Researcher: The target is the DDE Tnp4 domain-containing protein from Ixodoidea.

Target sequence: MARFYAIGLFPGVTGCIDCTHVPIVSPGGENAEVFRNRKGYSSLNVQAITGPELQFFDVVASWPGSVHDSRIFTNSRVMARYEQKAVPGVLLGDQGYACLPFLMTPLKNPQTSAEKRYNKSQIKTRNSVERTFGVWKRHFACLRAKLLTDTDRSAAIVTACAALHNIACLHRDPCPLSDEAHPDVNLPDNPSQGDPDTVAGAQVRSCYIRRCFSSGNEHTGPVQT

Starting minibinder: MKYYEIKLIDMFSEKKLGKILKPVLDIQIAAFPDKQHKPDFKKQIKWQMRLVKKHYKEKKKKK

Backbone model:
Amino acid sequence: MARFYAIGLFPGVTGCIDCTHVPIVSPGGENAEVFRNRKGYSSLNVQAITGPELQFFDVVASWPGSVHDSRIFTNSRVMARYEQKAVPGVLLGDQGYACLPFLMTPLKNPQTSAEKRYNKSQIKTRNSVERTFGVWKRHFACLRAKLLTDTDRSAAIVTACAALHNIACLHRDPCPLSDEAHPDVNLPDNPSQGDPDTVAGAQVRSCYIRRCFSSGNEHTGPVQT
Amino acid sequence: MKYYEIKLIDMFSEKKLGKILKPVLDIQIAAFPDKQHKPDFKKQIKWQMRLVKKHYKEKKKKK
């Protein structure tokens, strides 16, 4: 929590969630369209939870490229952990996710100064997941090349690259290449296709805005439902 | 949260991660043939190879 706060002054963050596409060789046949993403190439849609030091806390690499980020999250074990309060704090996600009591998303049209500060802090803090994907794909260039037709083996390769990345983080063994983020090749989510915010989630977000991002209250901890 | 960082690593045995490293290297070399002779690319490949060995060597010392 404290190290995320140092990034963007967003209190109570335990992870940032996003998805990235990893190209694969088309499996062909009846499964070809299931793996084709919006850009027209075959991919896996890979969900990750990332930390403030660019480490991976969770990776789900088994979903075809046609599957939306919100569906991957709602079917994930990490969602169940946050829902059951087995993990403290909140996740930060983009507008493609439904706002939940444990998943804070930006407002689509912030109006007040507090709402704008909330969005700025939320987006700045989430930049760490985009940096993580960029560094990761630079360190493991196979993630930018077409992987195998066998999607189970490709998912195992993606997950292993995340484990190797974490090994490097754990041992403080930096890749000898520059740490410049690779250009993001992720497909942007379509906000009109995300799940609607929940009432409980929107209430927690409103409490965050009121208590943590209003003038004179900027540094208070997160609000629970 | 260090628990989940380590738990992701521990999904793989040394043998399993070593087996997966081969296609990782092969795919990278095949995809970037114009870069395979460059010093930075060679350093990246060597770095990837040593991550597995380093981690499990240190893990054995703790037993």
């Amino acid at each position: 929590m404290a190290r995320f706060y140092a990034i963007g002054l967003f209190p109570g963050v335990t992870g940032c969630i996003d998805c990235t596409h990893v190209p694969i060789v088309s499996p062909g046949g009846e499964n070809a369209e299931v793996f084709r993403n919006r850009k027209g190439y075959s991919s896996l849609n890979v969900q990750a939870i990332t930390g403030p030091e660019l480490q991976f806390f969770d990776v789900v690499a088994s979903w075809p490229g046609s599957v939306h980020d919100s569906r991957i999250f709602t079917n994930s074990r990490v969602m169940a952990r946050y829902e059951q309060k087995a993990v403290p704090g909140v996740l930060l996600g983009d507008q493609g996710y439904a706002c939940l009591p444990f998943l804070m998303t930006p407002l689509k049209n912030p109006q007040t100064s507090a709402e704008k500060r909330y969005n700025k802090s939320q987006i700045k803090t989430r930049n760490s997941v985009e940096r993580t994907f960029g560094v990761w794909k630079r360190h493991f260039a196979c993630l930018r090349a077409k992987l195998l037709t066998d999607t189970d083996r490709s998912a195992a390769i993606v997950t292993a690259c995340a484990a190797l990345h974490n090994i490097a983080c754990l041992h403080r063994d930096p890749c000898p290449l520059s740490d410049e983020a690779h250009p993001d090749v992720n497909l942007p989510d379509n906000p009109s296709q995300g799940d609607p915010d929940t009432v409980a989630g929107a209430q927690v977000r409103s409490c965050y805005i009121r208590r943590c991002f209003s003038s004179g209250n900027e540094h208070t901890g997160p609000v629970q439902t | 949260m260090k628990y989940y960082e380590i738990k992701l690593i521990d999904m793989f045995s040394e043998k399993k991660l070593g087996k997966i490293l081969k296609p990782v290297l092969d795919i990278q070399i095949a995809a970037f043939p114009d870069k395979q002779h460059k010093p930075d690319f060679k350093k990246q490949i060597k770095w990837q190879m040593r991550l597995v060995k380093k981690h499990y060597k240190e893990k054995k010392k703790k037993k």

Modeller: Every structure here, and every gain, loss or lack of change, is a computational estimate rather than a measurement.

Researcher: The first mutant carries Q28V and L51K. Binder Q28 hydrogen-bonds to the backbone of target A141 and C142, while binder L51 rests against target L164, I167, A168 and D173. What happens?

Modeller: The pair is predicted to destabilize the complex, so the starting design remains the template. The binder sits differently, with V28 against target L164 and K51 against target H171. Losing the hydrogen bonds or bringing charge to a mostly nonpolar patch could be responsible.

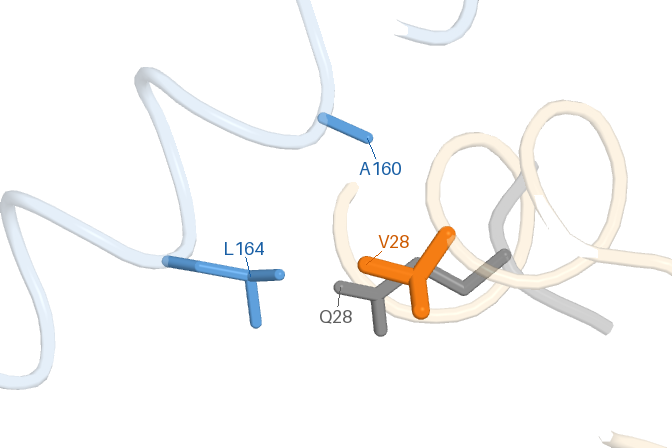
Q28V near target A160 and L164, with the old binder laid onto the new pose, the old side chain gray, the new one orange and target residues blue. In every panel, a dashed line is a polar contact in that particular model; the text follows the consensus of the predictions, so the two can differ.

Researcher: What about F12Y with V24A? Binder F12, in a loop, covers target T159, A160 and A163, and V24 meets target C142 and C161.

Modeller: They are expected to reduce affinity sharply. Y12 keeps its neighbours, but A24 touches target I157 instead of the cysteines. The added hydroxyl may suit this nonpolar surface poorly, or alanine may leave a gap.

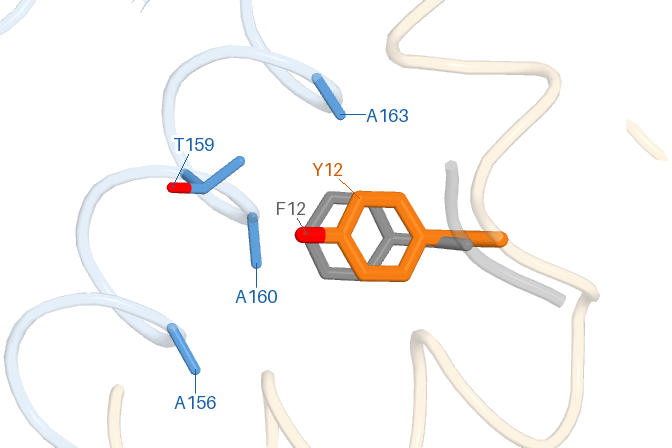
F12Y with target A156, T159, A160 and A163.

Researcher: And D40K, in the binder's third helix, where the aspartate only grazes target L177?

Modeller: This mutation is predicted to stabilize the complex, and the mutant becomes the template. K40 forms a salt bridge with target D179. That target loop is acidic, so simply removing a negative charge may account for much of the benefit.

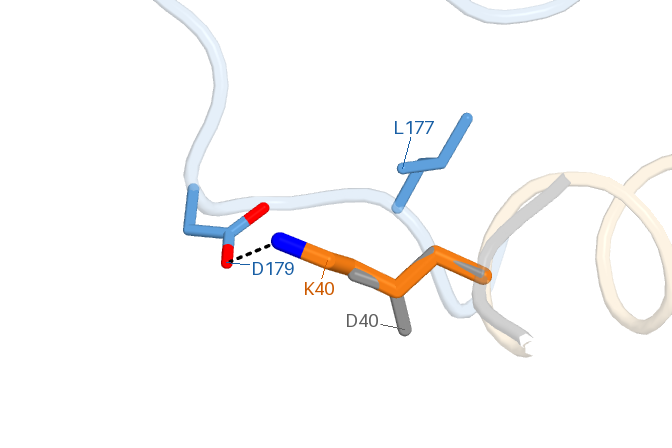
D40K with target L177 and D179.

Researcher: Next come Q44R and Q48R. Both binder glutamines hydrogen-bond to the backbone of target H139, and Q44 also to that of target R138.

Modeller: A large reduction in affinity is expected. R48 retains its hydrogen bond, whereas R44 loses its own and only touches target C175. Long, positive side chains may fit badly near target R138, though their separate effects are unknown.

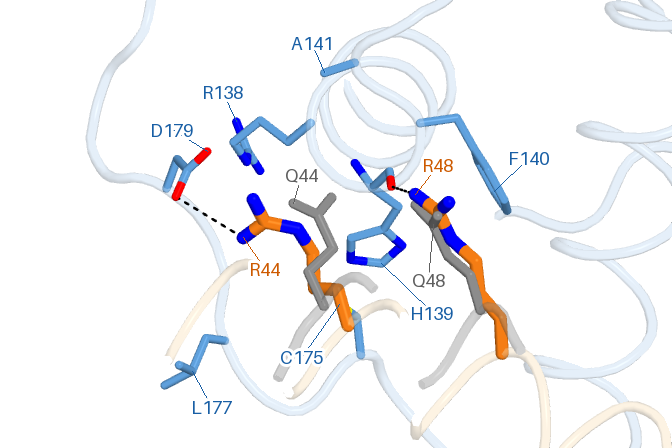
Q44R and Q48R with target R138, H139, F140, A141, C175, L177 and D179.

Researcher: How do E5F and F32Q fare? Binder E5 lies against target Q55, F57 and N166, with a backbone hydrogen bond to N166, and binder F32 touches target A141.

Modeller: Together they are predicted to destabilize the complex greatly. F5 additionally reaches target C169 and L170, but Q32 leaves A141 and merely brushes target A145. Losing the ring at 32 may be costly, or the ring at 5 may displace its helix, since binder L8 loses target F56.

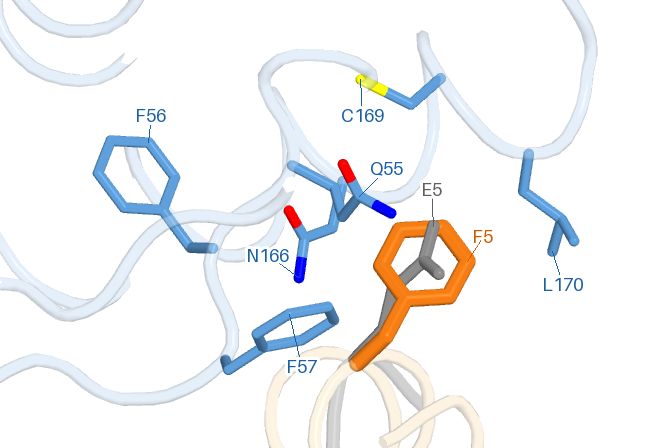
E5F with target Q55, F56, F57, N166, C169 and L170.

Researcher: Then P23D and H37F. Binder P23, in the second helix, touches target I157, and H37 has no persistent target partner.

Modeller: This combination is expected to enhance affinity, and both mutations join the template. D23 makes a salt bridge with target R153, while F37 stays off the target. Charge pairing and relief of a proline's strain on the helix are plausible reasons, but an indirect contribution from F37 cannot be excluded.

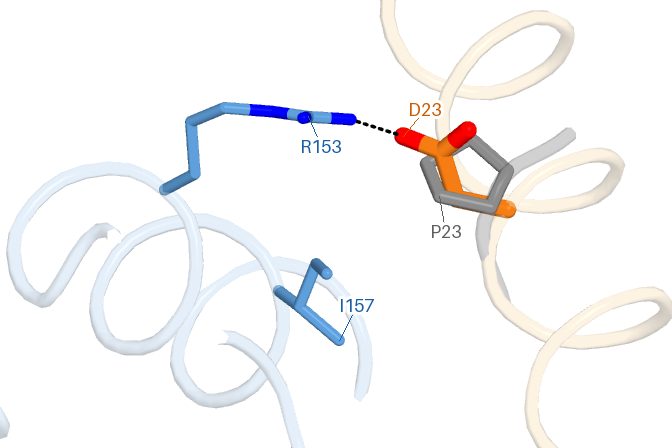
P23D with target R153 and I157.

Researcher: What of Q48L with L51V? Binder Q48 now hydrogen-bonds to target H139 and the backbone of target L164, and L51 touches target A168, H171 and D173.

Modeller: Predicted affinity is about the same, so the template stays. L48 settles against target F140, and V51 against target I167 and D173. Nonpolar contact may make up for the lost hydrogen bonds.

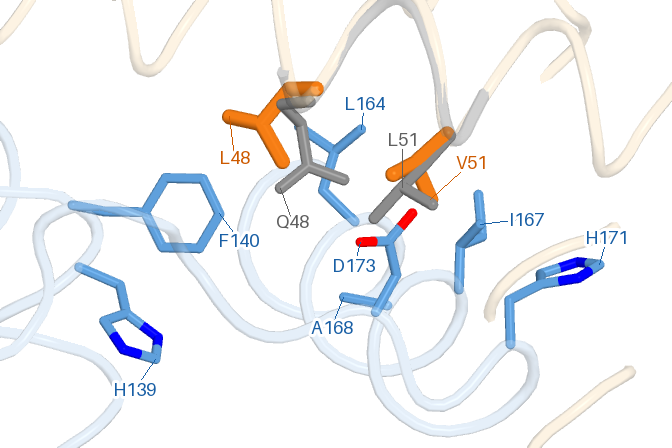
L51V and Q48L with target H139, F140, L164, I167, A168, H171 and D173.

Researcher: And L21I with K40M? Binder L21 touches target L164, while K40 lies against target L177 and now pairs with target E180.

Modeller: They are predicted to leave stability essentially unchanged. I21 keeps L164, and M40 only skims the loop. The salt bridge therefore looks dispensable, which suggests that avoiding aspartate matters more than having lysine.

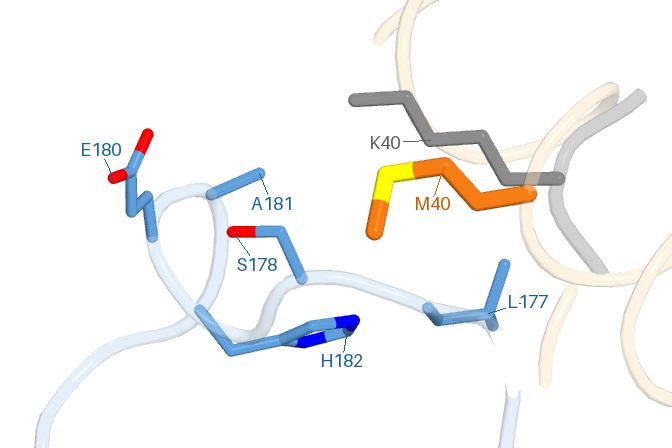
K40M with target L177, S178, E180, A181 and H182.

Researcher: Take Q28L with F41V. Binder Q28 still bonds to the backbone of target A141 and C142, and binder F41 touches A141.

Modeller: Affinity is expected to fall. L28 keeps its neighbours but cannot make those hydrogen bonds, V41 has no lasting target contact, and binder F32 loses target A141 and A145. Both mutants lacking Q28 do worse, hinting that its amide matters, although each carries another mutation.

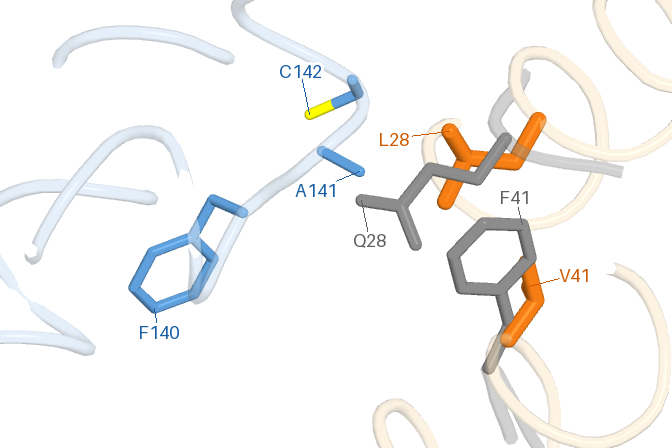
Q28L and F41V with target F140, A141 and C142.

Researcher: What does E5D do alone? The binder's glutamate touches target Q55, F57, N166 and, in this template, L170.

Modeller: No real change in affinity is expected. D5 gives up those contacts and only brushes target R81, while binder Y3, Y4 and L8 find new partners. The first helix seems able to readjust.

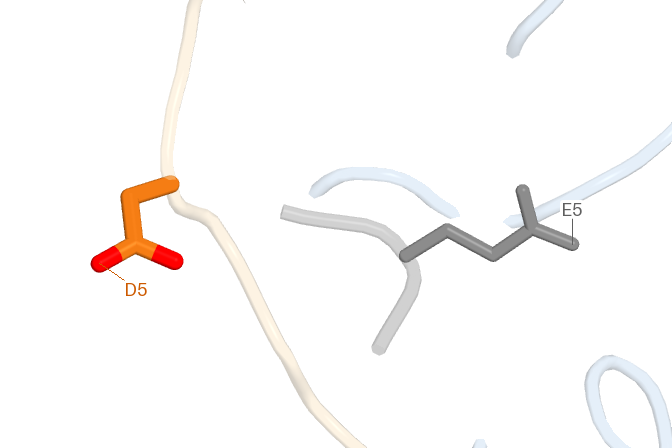
E5D, with the old binder laid onto the new pose and no target residue close enough to be drawn.

Researcher: Suppose E5A comes with Q48M, replacing that same binder glutamate and the glutamine bonded to target H139 and L164.

Modeller: The complex is predicted to be about as stable as before. A5 retains target Q55 and F57 and the backbone bond to target N166, which needs no particular side chain. M48 lies against target F140 and L164, so nonpolar contact again appears to be an adequate substitute.

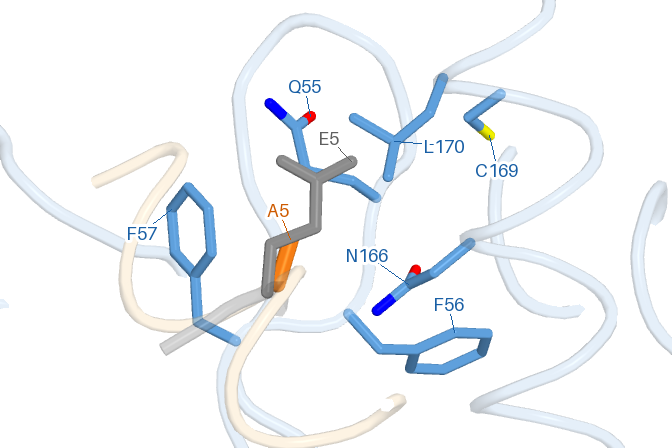
E5A with target Q55, F56, F57, N166, C169 and L170.

Researcher: What about Y4A? The binder's tyrosine contacts target F57, R81 and V87.

Modeller: Its predicted effect on stability is neutral. A4 keeps only F57, implying that the ring's other contacts contribute little.

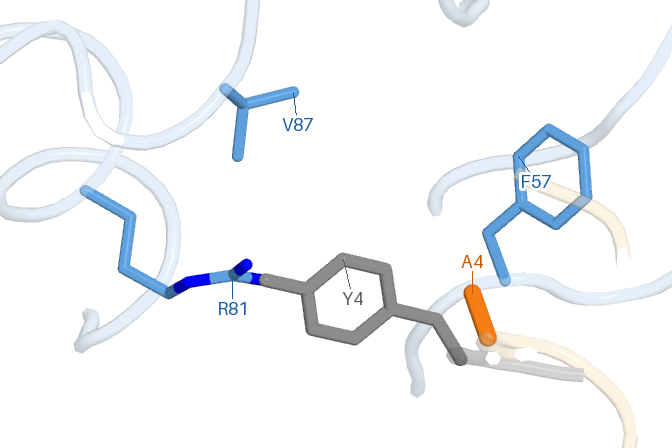
Y4A with target F57, R81 and V87.

Researcher: And Y4A together with K43F, where the binder's lysine has no regular target partner?

Modeller: Expected affinity again matches the template's. F43 reaches target P176, but since Y4A alone is neutral too, that contact apparently adds little.

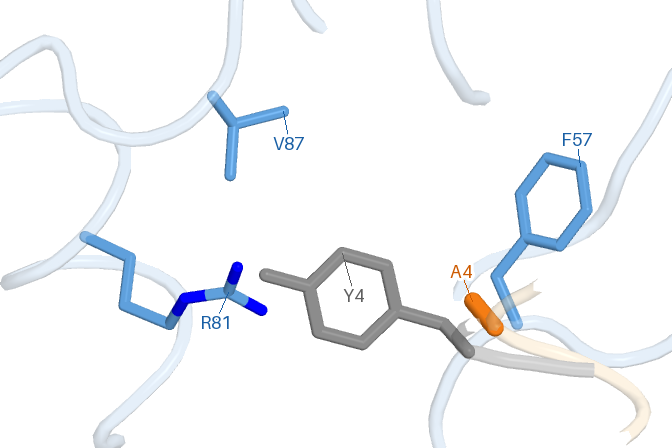
Y4A, in the mutant also carrying K43F, with target F57, R81 and V87.

Researcher: Now W47H. Binder W47 spreads across target H139, A168 and D173 through P176, and hydrogen-bonds to D173.

Modeller: Little change in stability is predicted. H47 holds only D173, hydrogen bond included. That bond may be the useful part, but the contacts do not explain why losing so much surface is tolerated.

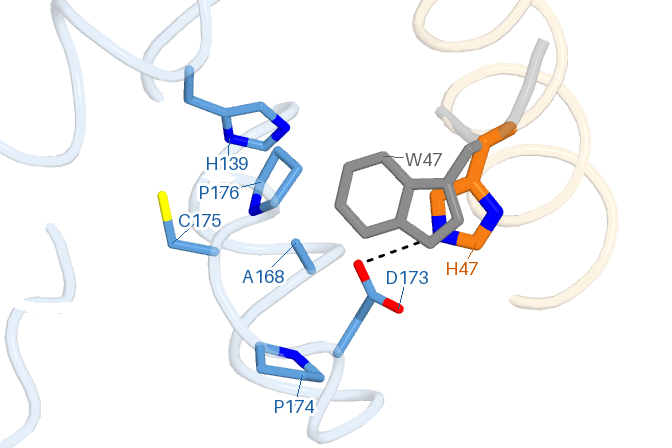
W47H with target H139, A168, D173, P174, C175 and P176.

Researcher: How about E5A with V52I? Binder E5 sits by target Q55, F57, N166 and L170, and V52 just grazes target L164 and I167.

Modeller: The pair is expected neither to enhance nor to reduce affinity appreciably. A5 again keeps the backbone bond, and I52 makes firmer contact with L164, evidently to little effect.

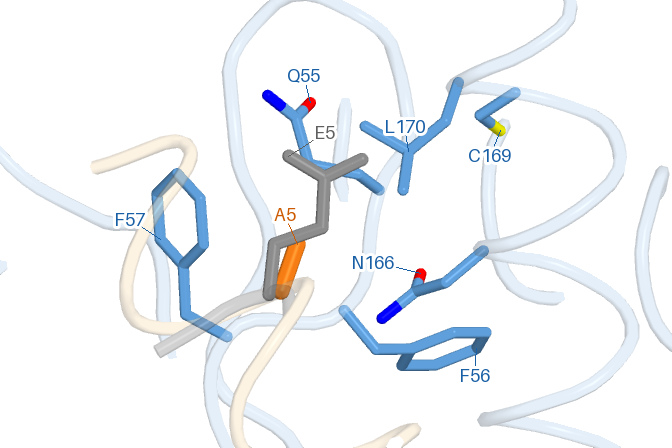
E5A, in the mutant also carrying V52I, with target Q55, F56, F57, N166, C169 and L170.

Researcher: And K7M with F12S? Binder K7 is near the similarly charged target R81, and F12 covers target T159, A160 and A163.

Modeller: These are predicted to destabilize the complex. M7 removes the like charge and hardly meets R81, while S12 scarcely reaches A163, and binder E5 loses its backbone bond to target N166. Uncovering the nonpolar patch beneath F12 is the likelier cause, though neither mutation appears alone.

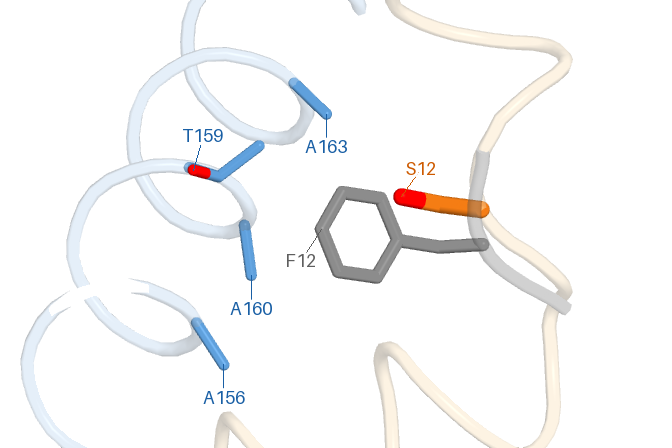
F12S with target A156, T159, A160 and A163.

Researcher: Which design comes out best overall?

Modeller: The template carrying P23D, H37F and D40K, which has a confidently modelled interface and is expected to enhance affinity over the start.

Final sequence: MKYYEIKLIDMFSEKKLGKILKDVLDIQIAAFPDKQFKPKFKKQIKWQMRLVKKHYKEKKKKK

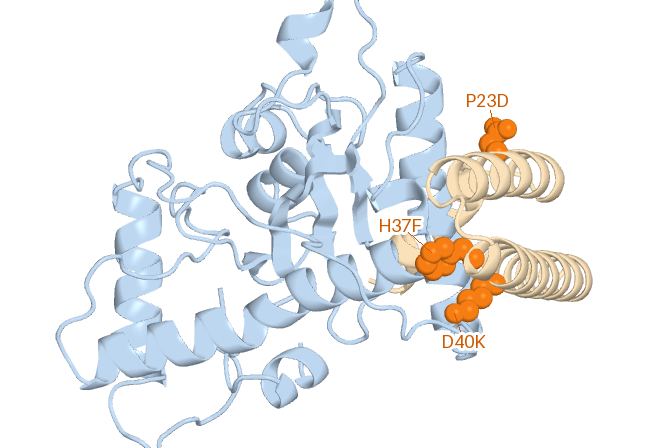
The whole final complex, with the target pale blue, the binder pale orange and side chains that differ from the start as orange spheres.

Researcher: So what does this target want from a binder?

Modeller: The predictions favor nonpolar cover along the target helix from I157 to A168, supplied by binder F12 and L51 and by L8, I9, L17 and I20, which are not varied here. Around target H139, A141 and C142, they favor keeping the binder's hydrogen-bonding Q28 and Q44 beside nonpolar V24, F32 and F41. At the edges, they favor aspartate at binder 23, facing target R153, and lysine or methionine rather than aspartate at 40.

There is latitude in the binder for alanine at 4, alanine or aspartate at 5, histidine at 47, and leucine or methionine at 48. The predictions discourage polar replacements at 12 and 32, aliphatic ones at 28, shrinking 24 or 41, phenylalanine at 5, and positive charge at 44, 48 or 51. All these warnings come from paired mutations, so the blame at any single position remains uncertain.